# Fitting a minibinder to azurin

Azurin, a small copper protein from Pseudomonas, poses a problem of mixed chemistry. The site considered here, built from loops and short helices, sets leucine, methionine, proline and aromatic rings among hydroxyls, charges and backbone groups. A binder has to cover the nonpolar surface while compensating any polar group that it takes away from water.

Target sequence: MRNALILGMLISTGAIANECQVVITSNDQMQYSTKMINLPKSCTELAITLKHVGKLPRLAMGHNLVVVKKSDLDAVAADAVSAGSHNGYLKPNDERVLAHTALLGGGEESTVLLDAKKIDPSADYVFFCSFPGHRSIMQGALNLIP

Starting minibinder, 73 residues: QQEINFSDAELKAMLPFYSDIIFYLQQIGENGELEDYEMTEEQLKEALKILKRNYKIALRQYLYRKGIITEEQ

All structures and binding effects described here come from computation rather than measurement. Each mutant is made from, and compared with, the best design so far, called the parent.

## The binder's first helix

Binder Tyr18 hydrogen-bonds to the backbone of target Pro132. Would you expect mutating tyrosine 18 to phenylalanine to help the binder engage azurin?

Result: No, it is predicted to hinder engagement. Phe18 only grazes target Pro132. The mutation removes just the hydroxyl, so the lost hydrogen bond is the likely cost.

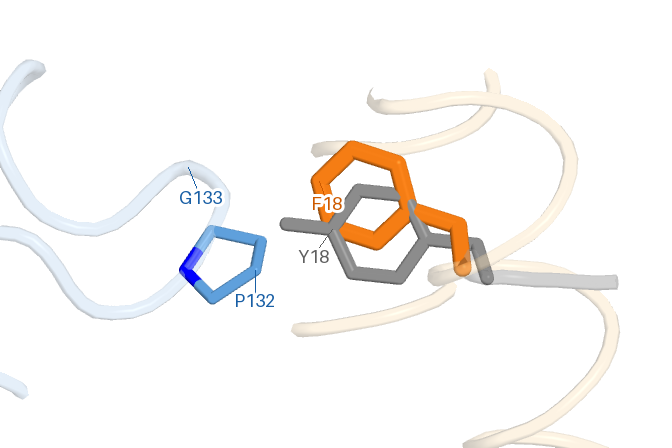
Tyrosine 18 to phenylalanine, with the old side chain in gray, the new one in orange, and target Pro132 and Gly133 in blue. These views use one predicted model apiece and draw its polar contacts as dashes; the discussion ignores those that don't recur across predictions.

Binder Glu10 forms a salt bridge with target Arg135 and rests against target Ala77 and Ala78. True or false: mutating glutamate 10 to leucine strengthens predicted binding.

Result: False; predicted binding gets weaker. The binder sits in a different orientation, with Leu10 against target Ile137. Leucine cannot pair with arginine's charge, which suggests that the salt bridge helps to position the helix.

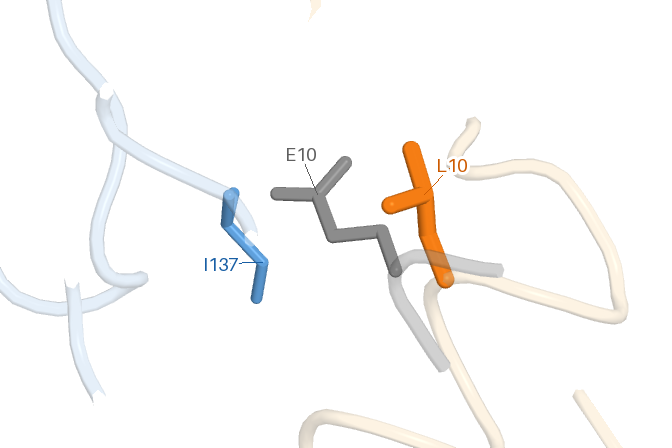
Glutamate 10 to leucine beside target Ile137, with the parent overlaid on the new pose.

The parent is still the starting design, its Tyr18 bonded to the backbone of target Pro132. Characterise the binding outcome of mutating tyrosine 18 to asparagine.

Result: Greatly impaired binding is predicted, and the mutant cannot be placed reliably on azurin. Asparagine can donate a hydrogen bond but is probably too short to make this one. Taken with the phenylalanine mutant, this suggests that the position needs both reach and a polar tip.

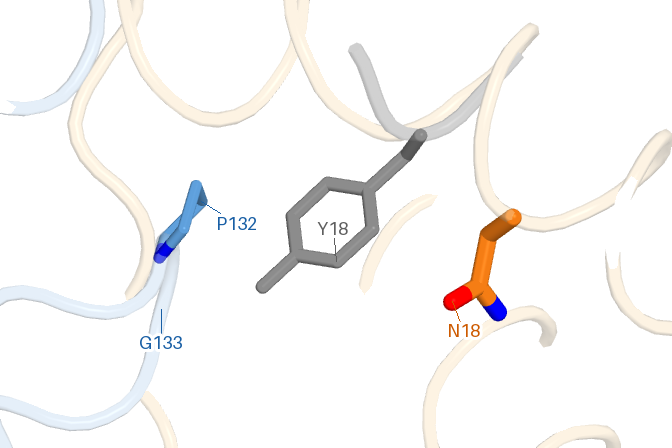
Tyrosine 18 to asparagine, with target Pro132 and Gly133.

Binder Ala13 lies against target Val81. Would you expect mutating alanine 13 to serine to help engagement?

Result: No, modelled engagement seems unaffected, and the parent is kept. Ser13 still meets target Val81, though the binder shifts. Binder Ile4 moves from target Ser136 to Ile137, and the backbone of binder Ser7 bonds to target Ser136. Binder Glu10 trades target Ala77 for Gly133, which binder Phe6 leaves. These gains and losses may roughly cancel.

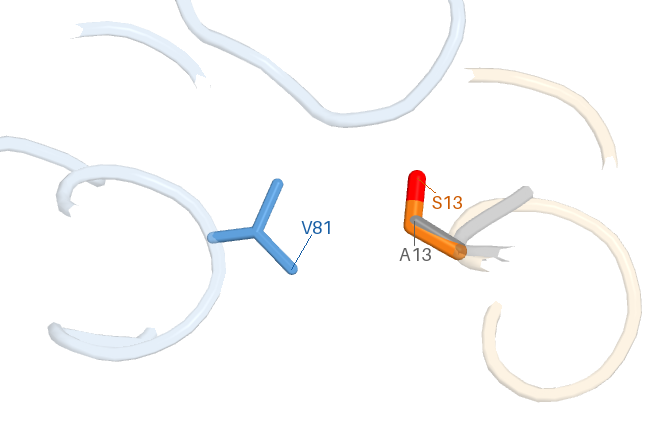
Alanine 13 to serine beside target Val81, with the parent overlaid on the new pose.

Binder Phe17 touches target Tyr89, Phe131 and Pro132, and one helical turn along, binder Ile21 touches target Leu59. True or false: mutating phenylalanine 17 to glutamine together with isoleucine 21 to glutamine strengthens predicted binding.

Result: True, predicted binding improves, and this mutant becomes the parent. Gln17 hydrogen-bonds to target Tyr89 and the backbone of target Val81, while lying against target Tyr89 and Pro132. Gln21 keeps contact with target Leu59 and bonds to its backbone and to target Tyr89. Binder Tyr18 and Leu25 also settle against target Pro132 and Leu59, respectively.

Glutamine plausibly suits this patch because its methylene groups cover nonpolar surface while its amide satisfies polar groups that the old side chains could not. The mutations arrive together, so neither can take the credit alone.

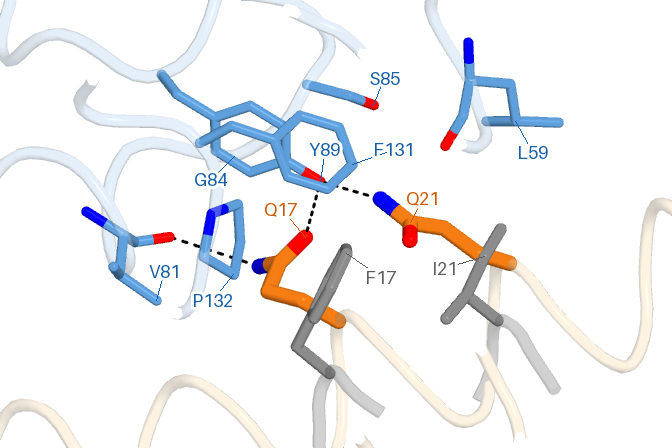
Phenylalanine 17 to glutamine and isoleucine 21 to glutamine, among target residues including Leu59, Val81, Tyr89 and Pro132.

Binder Gln17 now bonds to target Tyr89 and the backbone of target Val81, and touches target Pro132. Characterise the binding outcome of mutating glutamine 17 to lysine.

Result: Computed binding is severely impaired, and no dependable placement emerges. An amide both donates and accepts hydrogen bonds, whereas lysine only donates. It probably also brings an unpaired charge into a sheltered spot.

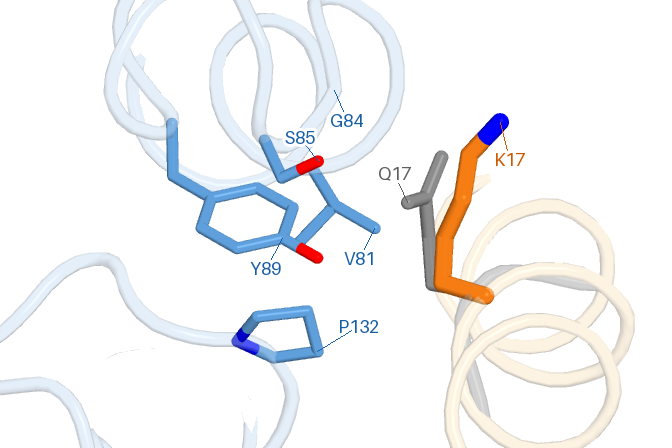
Glutamine 17 to lysine, overlaid on the parent's pose near target Val81, Tyr89 and Pro132.

In this parent, Glu10 pairs with target Arg135 and lies along target Ala77, Ala78 and Val81. Would you expect mutating glutamate 10 to aspartate to help engagement?

Result: No, it is predicted to hinder engagement greatly. Asp10 keeps the salt bridge and bonds to target Ser136, but gives up those nonpolar contacts, and the binder shifts. Despite some new contacts elsewhere, binder Met14 leaves target Val81, while binder Gln17 loses its bond to that residue's backbone and its packing against target Tyr89. Charge alone appears insufficient: the shorter acid may pull the helix out of position to reach its partner.

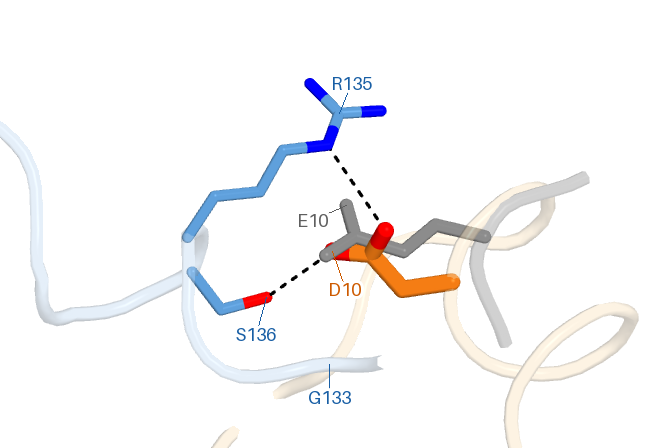
Glutamate 10 to aspartate near target Gly133, Arg135 and Ser136, with the parent overlaid on the new pose.

## The helical face and its surroundings

Tyr55, in the binder's third helix, has no consistent contact with azurin. True or false: mutating tyrosine 55 to arginine strengthens predicted binding.

Result: False; predicted binding gets much weaker, and the binder's position becomes uncertain. The contacts do not explain this. One possibility is that the tyrosine supports the binder's own fold.

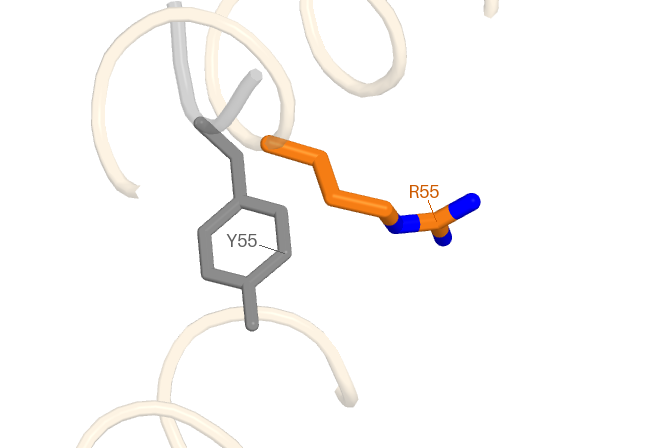
Tyrosine 55 to arginine, overlaid on the parent's pose, with no target residue near enough to draw.

Glu3, in the binder's N-terminal loop, has no stable partner on azurin, while binder Ala13 meets target Val81. Characterise the binding outcome of mutating glutamate 3 to leucine together with alanine 13 to serine.

Result: Impaired binding is predicted. The binder adopts another orientation, in which Leu3 brushes target Gln29 and Ser13 only skims target Ser136 and Ile137. The serine alone is about neutral in the starting design, which casts suspicion on the leucine or the combination, but the parent has since changed and the cause remains open.

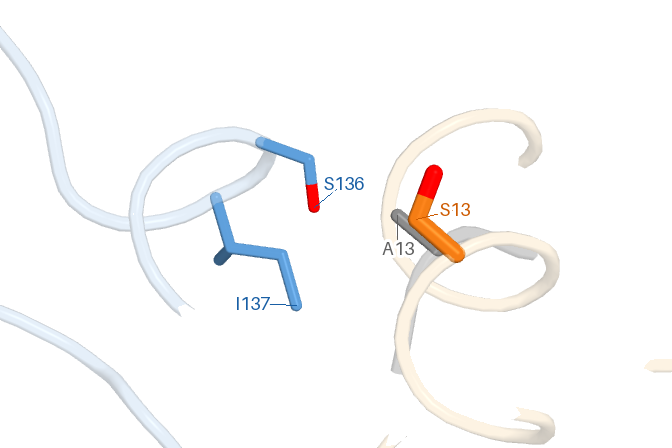
Alanine 13 to serine near target Ser136 and Ile137, with the parent overlaid on the new pose.

Binder Met14 touches target Val81 and Gly133. In the third helix, binder Gln43 bonds to the backbone of target Lys55 and leans on target Leu56. Would you expect mutating methionine 14 to asparagine together with glutamine 43 to histidine to help engagement?

Result: No, modelled engagement is far poorer, with no convincing bound arrangement. Asparagine lacks methionine's nonpolar reach, and histidine may not reproduce glutamine's bonding geometry. Either or both could be responsible.

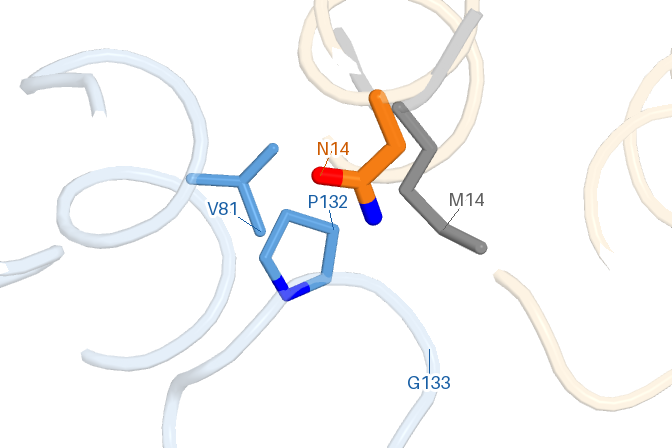
Methionine 14 to asparagine, overlaid on the parent's pose near target Val81, Pro132 and Gly133.

Leu25, in the binder's first helix, rests on target Leu59. True or false: mutating leucine 25 to isoleucine strengthens predicted binding.

Result: False; predicted binding gets far weaker, and the mutant finds no reliable seat. The side chains are isomers, so shape is the likely cause. Isoleucine branches next to the backbone, which may crowd its neighbours and is less favorable in a helix.

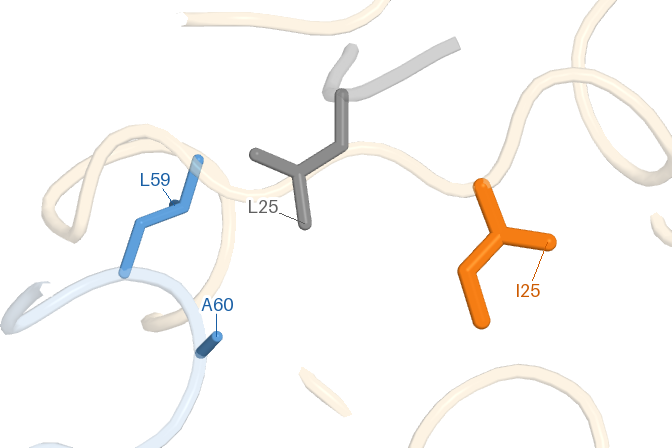
Leucine 25 to isoleucine, overlaid on the parent's pose beside target Leu59 and Ala60.

## Around target Gly133 and Ser136

The parent still carries only the two glutamine mutations, and its Glu3 makes no lasting contact with azurin. Characterise the binding outcome of mutating glutamate 3 to phenylalanine.

Result: Improved binding is predicted, and this mutant becomes the parent. Phe3 lies against target Gly133 and Ser136, and binder Gln2 gains a hydrogen bond to target Ser136. Glycine leaves its backbone accessible, and a flat ring may cover it well. Leucine does not take up this contact in the earlier double mutant, so hydrophobicity alone may not suffice.

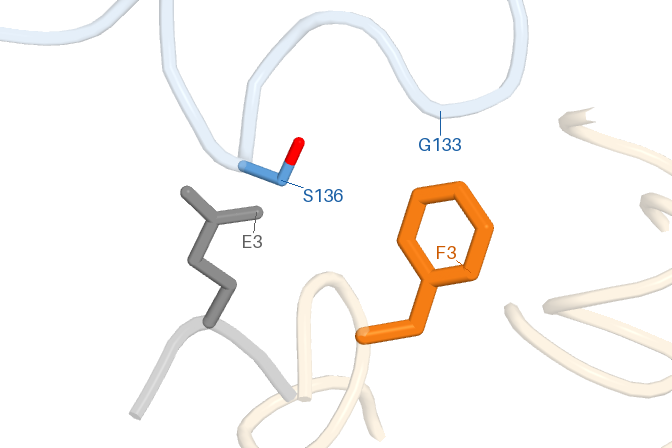
Glutamate 3 to phenylalanine beside target Gly133 and Ser136, with the previous parent overlaid on the new pose.

Binder Gln2 now hydrogen-bonds to target Ser136. Would you expect mutating glutamine 2 to methionine to help engagement?

Result: Yes, it is predicted to help, and the mutation is carried forward. Met2 loses the hydrogen bond and only brushes target Ser136, so the contacts do not account for the gain. A bond at the interface's edge may be worth little when water competes for it.

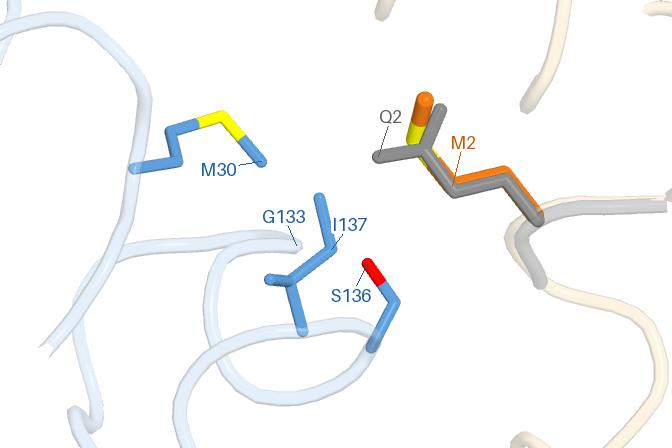
Glutamine 2 to methionine, with target Met30, Gly133, Ser136 and Ile137.

Binder Met14 spans target Val81, Pro132 and Gly133. True or false: mutating methionine 14 to serine strengthens predicted binding.

Result: False; computed binding weakens sharply. The binder reorients, putting Ser14 against target Ile137. A short polar residue probably cannot fill the space between the target's helix and loop, a reading that also fits the double mutant containing Asn14.

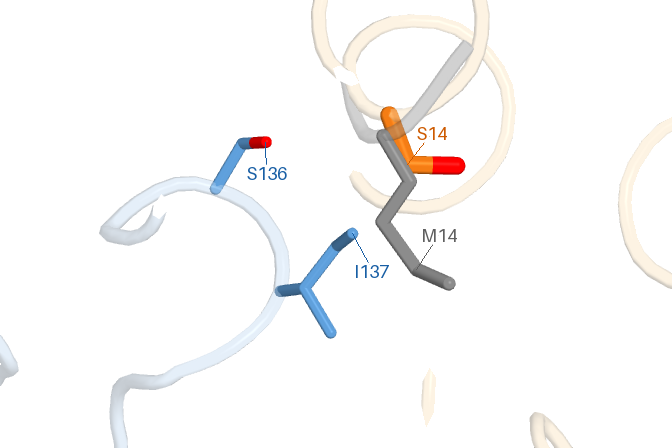
Methionine 14 to serine near target Ser136 and Ile137, with the parent overlaid on the new pose.

## The binder's tail and third helix

Glu71, in the binder's C-terminal loop, has no regular contact with azurin. Characterise the binding outcome of mutating glutamate 71 to lysine.

Result: Predicted binding is essentially unchanged, and the parent is kept. Lys71 finds no steady partner either, so the reversed charge probably faces solvent.

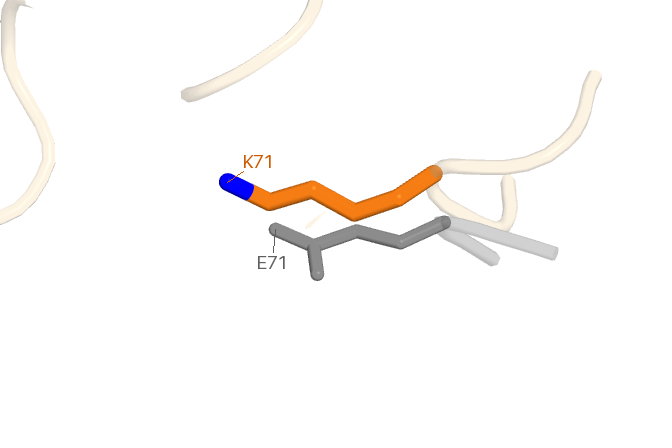
Glutamate 71 to lysine, with no target residue near enough to draw.

Ala47, in the binder's third helix, lightly touches target Leu56 and Ala60. Would you expect mutating alanine 47 to valine to help engagement?

Result: No, it is predicted to hinder engagement severely. Val47 presses against target Asp28 and Leu56, and the binder shifts. New contacts appear, including a bond from binder Gln21 to the backbone of target Ala60. However, binder Phe3 leaves target Gly133, binder Gln17 loses its packing against target Tyr89, and binder Tyr18 loses its bond to the backbone of target Pro132. The added bulk seems to lever the binder away from a better fit.

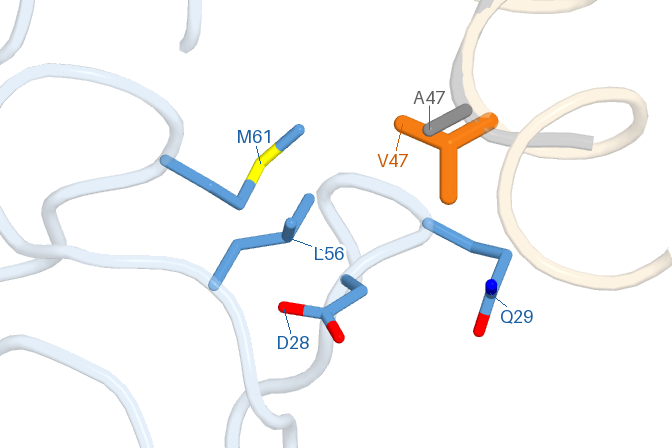
Alanine 47 to valine near target Asp28, Gln29, Leu56 and Met61, with the parent overlaid on the new pose.

## The whole interface

The best design combines glutamine 2 to methionine, glutamate 3 to phenylalanine, phenylalanine 17 to glutamine and isoleucine 21 to glutamine. It is predicted to bind far better than the starting design, and its interface is modelled with confidence.

Final sequence: QMFINFSDAELKAMLPQYSDQIFYLQQIGENGELEDYEMTEEQLKEALKILKRNYKIALRQYLYRKGIITEEQ

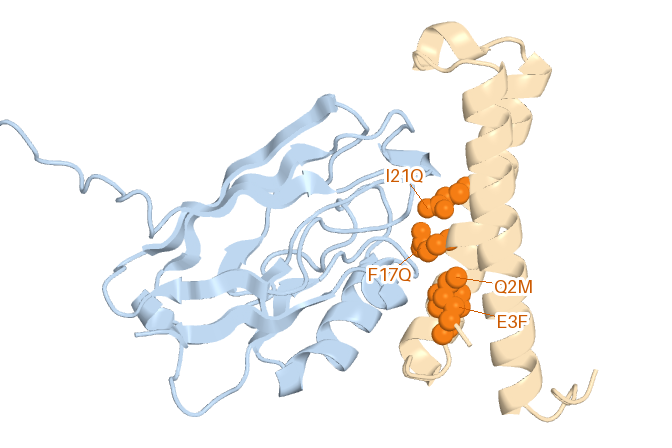
The final complex, with azurin in pale blue, the binder in pale orange and the side chains that differ from the start as orange spheres.

The predictions favor a first helix that mixes nonpolar cover with well-placed polar groups. Binder position 10 calls for glutamate's charge and length opposite target Arg135, and position 14 for a long nonpolar chain across target Val81, Pro132 and Gly133. Neutral amides at binder positions 17 and 21 suit target Tyr89, while tyrosine at 18 reaches the backbone of target Pro132. Leucine is preferred to isoleucine at 25, joining binder Tyr24 against target Leu59.

On one flank, the favored design lays its Phe3 and Phe6 rings over target Gly133 and Ser136, with methionine preferred to glutamine at binder position 2. On the other, binder Gln43 bonds to the backbone of target Lys55, and binder Met39, Glu46, Ile50 and Leu51 cover target Pro57, Leu56, Met61 and Ala60, respectively, though none of these is tested alone.

The predictions argue against shortening binder residues 10, 14 or 18, removing the charge at 10 or the hydroxyl at 18, placing lysine at 17, or adding bulk at 47. They also counsel care with residues such as binder Tyr55, which can matter without any steady contact with azurin.